# Nanobody design against a *Bradyrhizobium elkanii* protein

The target is a carph-isopro domain-containing protein from *Bradyrhizobium elkanii*.

Target sequence: MTKRLSTIEEVISELGGPKAVAELTNRTSQSAVPMWKSRQRFPASTYAVMKAALRSHGADAPDSLWNNMVEAS

Starting nanobody, numbered sequentially along the chain: QVKLEESGGGLVQAGGSLRLSCAASGSISGIDYIGWFRQAPGKEREFVADILLSSGRPYYADSVKGRFTIYRDNYKNTVYLQMNSLKPEDTAVYYCNAEDSYRGEDYWGQGTQVTVSS

Structure prediction before any mutation:
């Protein structure tokens, strides 16, 4: 049942595109999401809200897409 | 509330080196990372490198890996970008960047020109 996404772009698309993601993560700058795409990593601070949003969409994505959120276990 | 002061740009021959500096001050407790982007004329702004402030872990774009090193001063909120083996395609305005995830804002330095001549 859970959709397993693997890329920054897939996560952004699943959550409704760059504008929707910027709103979800409380970003006022139009450059925020393009910068994350360029880095190929979401900021660590967006982890909780984005993972919750993915869950509500029936989706998930690797923790490694966020800045150093998952250290070695 | 965050102020980024950058320096170190200039004109250098291919194969040469430059070091950029970015000093952060103000209400920096909410900042996740400090890093560098660059923009050449007519191109989109491109990620170069950043450093996660909580751990000091660096990350690099593939185009600069092995040539550029980002590091943090242990005693102050200053981040350096050591650029070695510079190529003409590294020519761009380099911008220091920091993101305040609590306020949802990002901060930029004024930009410093790096010009690599052949």
């Amino acid at each position: 049942m859970t959709k397993r996404l693997s890329t920054i772009e897939e996560v952004i698309s699943e959550l409704g595109g760059p504008k929707a993601v910027a709103e979800l993560t409380n970003r006022t700058s139009q450059s925020a999401v393009p910068m994350w795409k360029s880095r190929q990593r979401f900021p660590a601070s967006t982890y909780a809200v984005m993972k919750a949003a993915l869950r509500s969409h029936g989706a998930d994505a690797p923790d490694s897409l966020w800045n150093n959120m998952v250290e070695a276990s | 509330q965050v102020k980024l002061e950058e320096s170190g740009g200039g004109l250098v021959q291919a194969g040469g080196s430059l070091r950029l500096s970015c000093a952060a001050s103000g209400s920096i407790s909410g900042i996740d990372y400090i890093g560098w982007f660059r923009q050449a004329p007519g191109k989109e702004r491109e990620f170069v490198a950043d450093i996660l402030l909580s751990s000091g872990r660096p990350y690099y774009a593939d185009s600069v890996k092995g040539r550029f090193t980002i590091y943090r001063d242990n005693y102050k909120n200053t981040v350096y970008l050591q650029m070695n083996s510079l190529k003409p395609e590294d020519t761009a305005v380099y911008y220091c960047n920091a993101e305040d995830s609590y306020r949802g804002e990002d901060y930029w330095g004024q930009g410093t020109q790096v010009t690599v001549s052949s």

Nothing here comes from a binding experiment; every structure and outcome is a prediction.

## 1. Position 32, CDR1

With serine in place of Asp32, the nanobody underperforms its parent, the starting design, in silico. The aspartate hydrogen-bonds to target Ser45. Serine is shorter and uncharged, and either difference could matter, but the variant has no reliable pose to inspect.

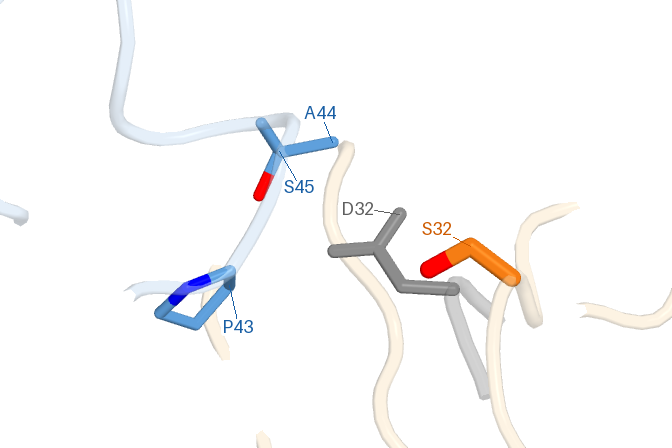
Serine in place of Asp32, overlaid on the parent's pose near Pro43, Ala44 and Ser45, with the old side chain gray, the new one orange and target residues blue. These views use one predicted model apiece and draw its polar contacts as dashes; a bond that most other predictions lack is treated as absent in the text.

## 2. Position 59, CDR2

Asparagine in place of Tyr59 underperforms in silico. The parent's tyrosine rests against target Arg41, and aromatic rings make good partners for arginine's flat guanidinium group. A small amide probably cannot supply that surface, though the variant's placement is uncertain.

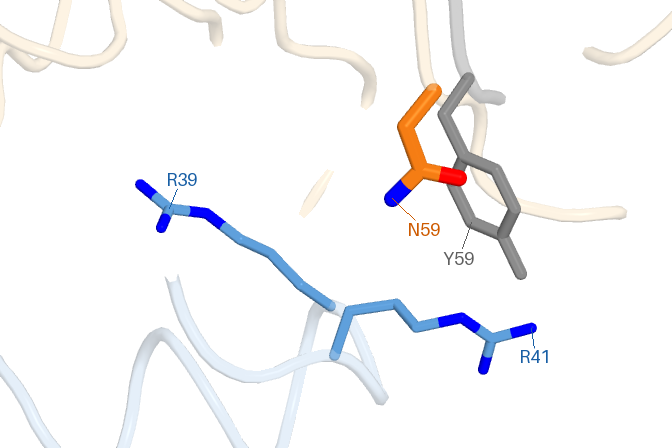
Asparagine in place of Tyr59, with target Arg39 and Arg41.

## 3. Position 59, CDR2

Putting arginine in place of Tyr59 yields a variant that underperforms in silico. No dependable pose emerges, but trading the ring beside target Arg41 for another positive charge plausibly costs packing and adds repulsion.

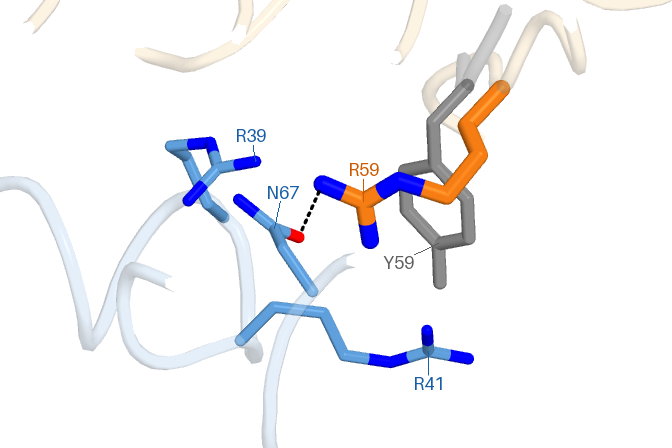
Arginine in place of Tyr59, with target Arg39, Arg41 and Asn67.

## 4. Position 97, CDR3

Tryptophan in place of Asn97 underperforms the parent in silico. The asparagine only grazes target Met35 and Arg39. A bulky indole may crowd this spot, although the modelled complex is too uncertain to confirm it.

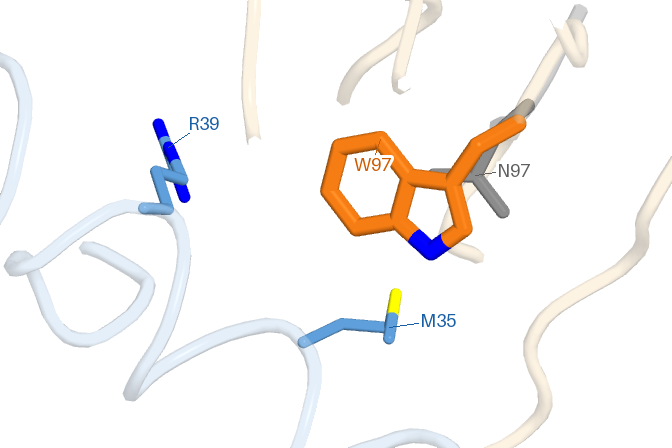
Tryptophan in place of Asn97, with target Met35 and Arg39.

## 5. Position 32, CDR1

The variant with alanine in place of Asp32 underperforms in silico. A methyl group cannot make the aspartate's hydrogen bond to target Ser45, and no convincing pose is found. As with serine, the lost charge or reach is a likely cause.

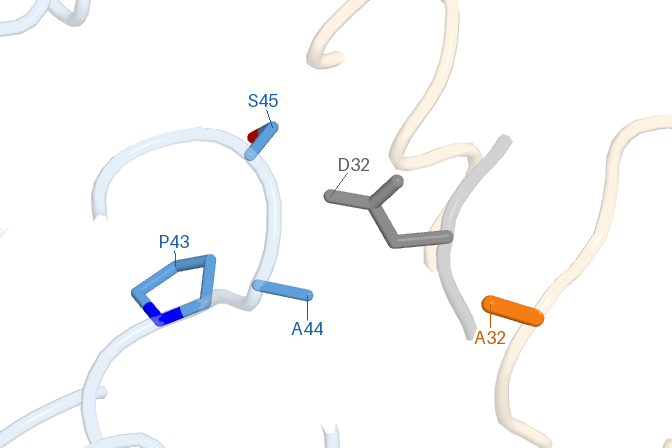
Alanine in place of Asp32, with target Pro43, Ala44 and Ser45.

## 6. Position 101, CDR3

Asparagine in place of Ser101 roughly ties with the parent in silico. The serine's hydrogen bond to target Ser45 gives way to simple packing against that residue, suggesting that the bond is dispensable. Ser101 stays.

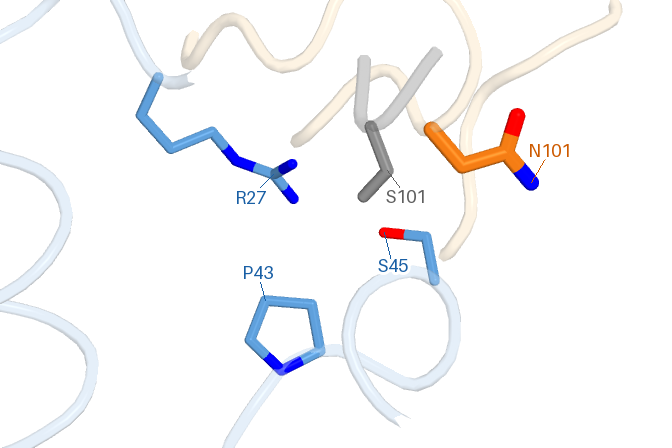
Asparagine in place of Ser101, with target Arg27, Pro43 and Ser45.

## 7. Position 32, CDR1

With glutamate in place of Asp32, the variant outperforms the parent in silico. Where aspartate bonds to target Ser45, glutamate lies against target Pro43 and Ala44 and hydrogen-bonds to the Ala44 backbone and to Asn67.

The extra methylene seems to give the same charge a more useful reach, even though binder Glu99 loses its salt bridge to target Arg39. This variant becomes the parent.

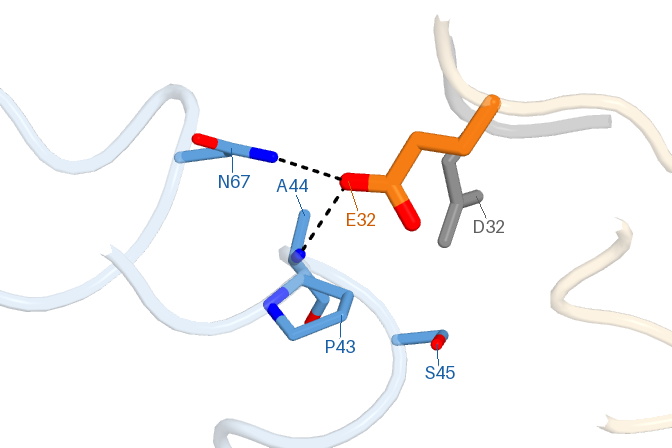
Glutamate in place of Asp32, with target Pro43, Ala44, Ser45 and Asn67.

## 8. Position 50, CDR2

Glutamate in place of Asp50 underperforms the new parent in silico. Either acid forms salt bridges with target Arg39 and Arg41, and glutamate adds a hydrogen bond to target Asn67. The contacts therefore don't explain the decline; perhaps the shorter side chain fits with less strain.

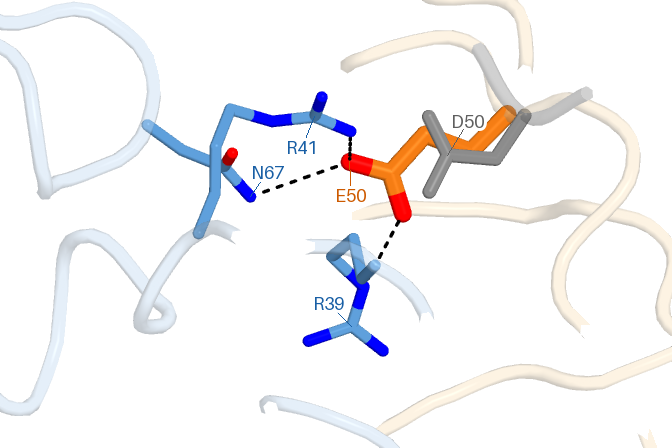
Glutamate in place of Asp50, with target Arg39, Arg41 and Asn67.

## 9. Position 32, CDR1

Threonine in place of Glu32 underperforms by a wide margin in silico. Short, branched and neutral, it is unlikely to reproduce glutamate's contacts with target Pro43, Ala44 and Asn67, and the variant finds no trustworthy pose.

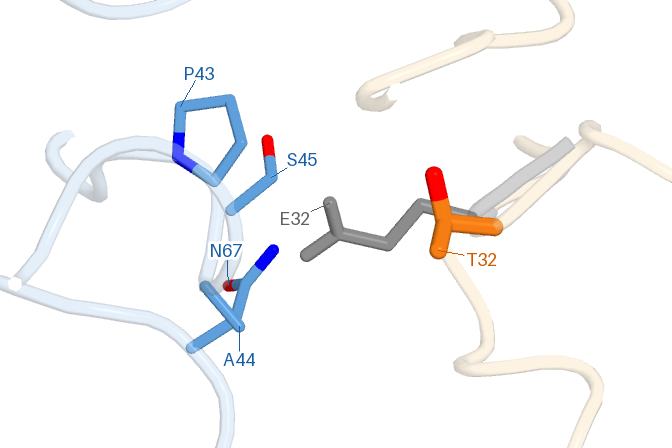
Threonine in place of Glu32, overlaid on the parent's pose near target Pro43, Ala44, Ser45 and Asn67.

## 10. Position 59, CDR2

Given lysine in place of Tyr59, the nanobody underperforms in silico. Instead of a ring packed on target Arg41, it presents a positive charge close to that arginine. Repulsion is a reasonable explanation, although the earlier asparagine result suggests that losing the ring is costly in itself.

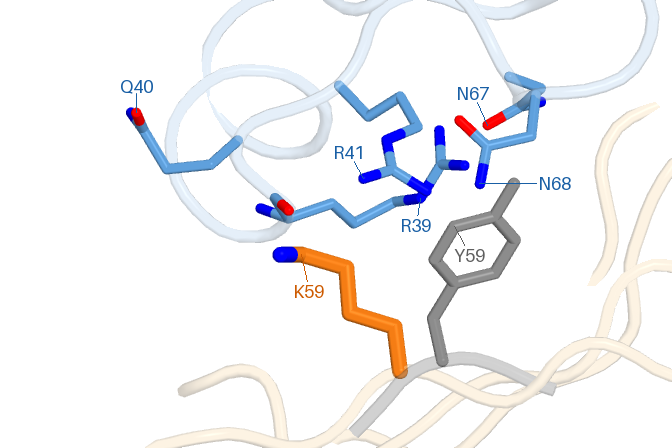
Lysine in place of Tyr59, with target Arg39, Arg41 and Asn67 among its neighbours.

## 11. Position 32, CDR1

Glutamine in place of Glu32 underperforms heavily in silico. The parent's fit against target Pro43, Ala44 and Asn67 gives way to an unreliable pose. Glutamine has nearly glutamate's shape without its charge, so length alone appears insufficient. Every neutral residue tried here falls behind an acid, which points to a need for the carboxylate.

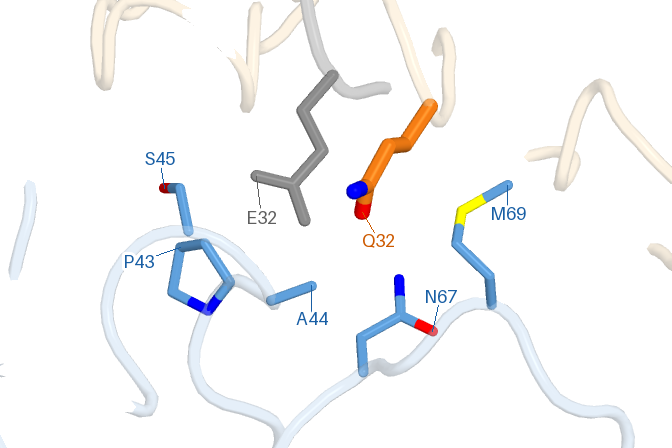
Glutamine in place of Glu32, with target Pro43, Ala44, Ser45, Asn67 and Met69.

## 12. Position 59, CDR2

Tryptophan in place of Tyr59 strongly outperforms the parent in silico. The indole keeps the packing on target Arg41 and also reaches target Asn67, both resting against it and hydrogen-bonding to it. Its broader face and NH donor probably suit this patch.

CDR1 adjusts too: binder Glu32 gives up its packing on target Pro43 and Ala44 and its bond to Asn67, settling against target Ser45 with a hydrogen bond. Binder Tyr33 takes over the packing on target Pro43. The swap is carried forward.

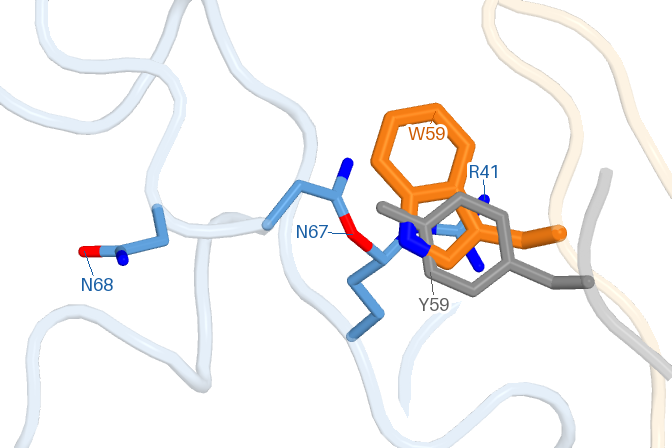
Tryptophan in place of Tyr59, with target Arg41, Asn67 and Asn68.

## 13. Position 106, CDR3

Asparagine in place of Asp106 gives a variant that far outperforms its parent in silico. The aspartate hydrogen-bonds to target Ser29 and Ser31, whereas asparagine packs on target Met35 and hydrogen-bonds to target Arg39. A neutral amide may sit more comfortably against the hydrophobic methionine.

The gain may also come from wider rearrangement. Binder Glu32 takes over the salt bridge to target Arg27 from binder Glu99, which also leaves target Pro43. Binder Tyr33 now packs on target Arg41, and binder Phe37 on target Ser38, while binder Phe47 loses its backbone hydrogen bond with that serine. This is the new parent.

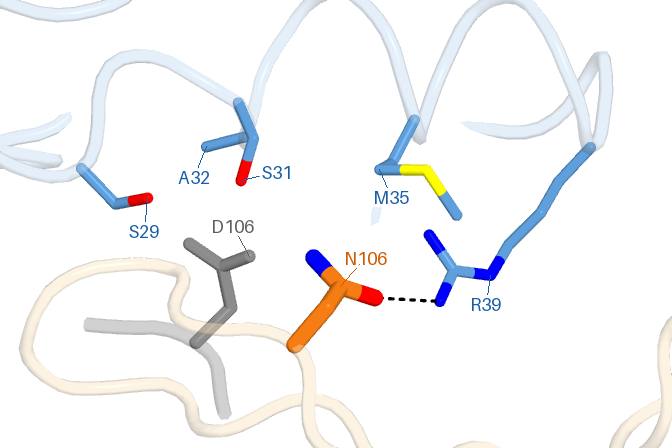
Asparagine in place of Asp106, with target Ser29, Ser31, Met35 and Arg39.

## 14. Position 57, CDR2

Threonine in place of Arg57 performs about level with the parent in silico. Arginine lies along target Asn67 and hydrogen-bonds to its backbone, while threonine hardly reaches it. Those contacts apparently contribute little, and the parent is unchanged.

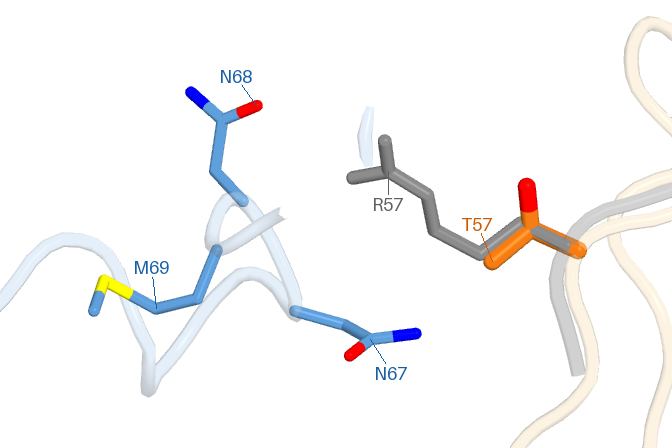
Threonine in place of Arg57, with target Asn67, Asn68 and Met69.

## 15. Position 100, CDR3

With arginine in place of Asp100, the design underperforms in silico. The aspartate just brushes target Arg27, the arginine makes no consistent contact, and binder Glu105 loses its packing on target Ser29. Reversing the charge may disturb the loop or weaken attraction to this arginine-rich surface.

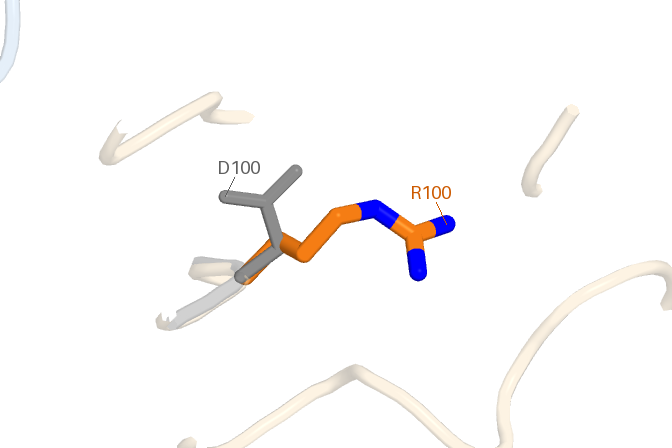
Arginine in place of Asp100, with no target residue near enough to draw.

## 16. Position 59, CDR2

Tyrosine in place of Trp59, a return to the starting residue, underperforms sharply in silico. In the parent, tryptophan packs on target Arg41 and Asn67 and hydrogen-bonds to the backbone of target Arg39. Tyrosine still meets Arg41 but lacks that bond and leans on target Asn68 instead of Asn67.

Binder Arg57 also shifts its packing toward target Asn68, binder Pro58 loses a backbone hydrogen bond with target Asn67, and binder Tyr33 leaves target Arg41. The indole thus appears to hold its neighbours in position, and it stays.

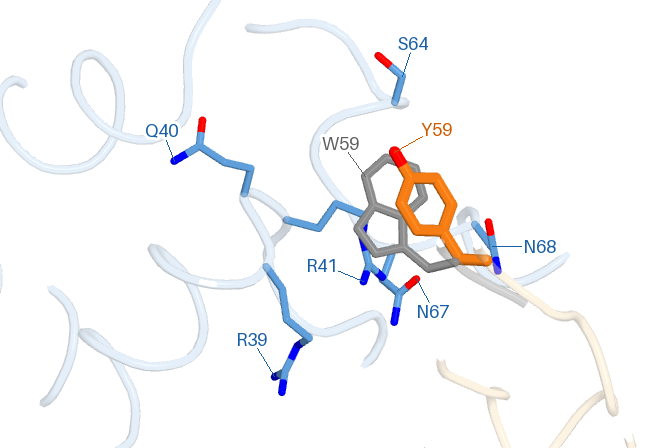
Tyrosine in place of Trp59, with target Arg39, Arg41, Asn67 and Asn68 among its neighbours.

## What this target wants from a binder

The best design is variant 13, which carries Glu32, Trp59 and Asn106. It far outperforms the starting nanobody in silico, with a confidently predicted interface.

Final sequence: QVKLEESGGGLVQAGGSLRLSCAASGSISGIEYIGWFRQAPGKEREFVADILLSSGRPWYADSVKGRFTIYRDNYKNTVYLQMNSLKPEDTAVYYCNAEDSYRGENYWGQGTQVTVSS

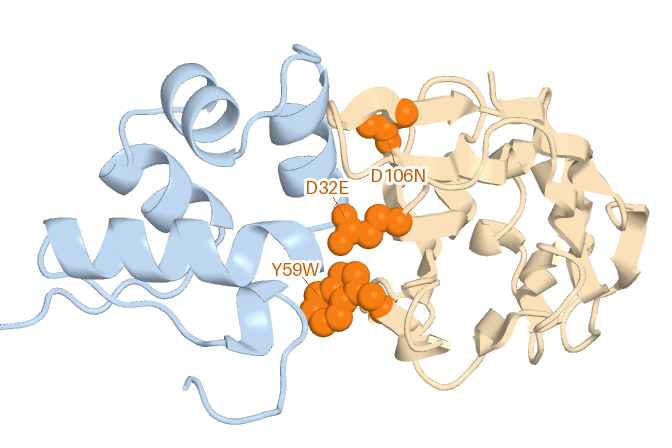
The final complex, with the target pale blue, the binder pale orange and the changed side chains as orange spheres.

The predictions favor acids facing the target's arginines. Binder Glu32 pairs with target Arg27 and bonds to Ser45, binder Asp50 bridges target Arg39 and Arg41, and binder Glu99 engages target Arg39 and Trp36. Preferred length depends on the site: glutamate at 32, aspartate at 50.

They also favor aromatic packing, particularly binder Trp59 against target Arg41 and Asn67. Binder Tyr33 covers target Arg41 and Pro43, binder Phe37 and Phe47 meet target Arg39, and binder Phe37 and Trp108 rest on target Met35, although these rings are not tested by swaps. At binder position 106, beside that methionine, a neutral amide is preferred to an acid.

Binder positions 57 and 101 tolerate the swaps tried. The predictions argue against neutral residues at 32, non-aromatic residues at 59, positive charge at 59 or 100, and tryptophan's bulk at 97.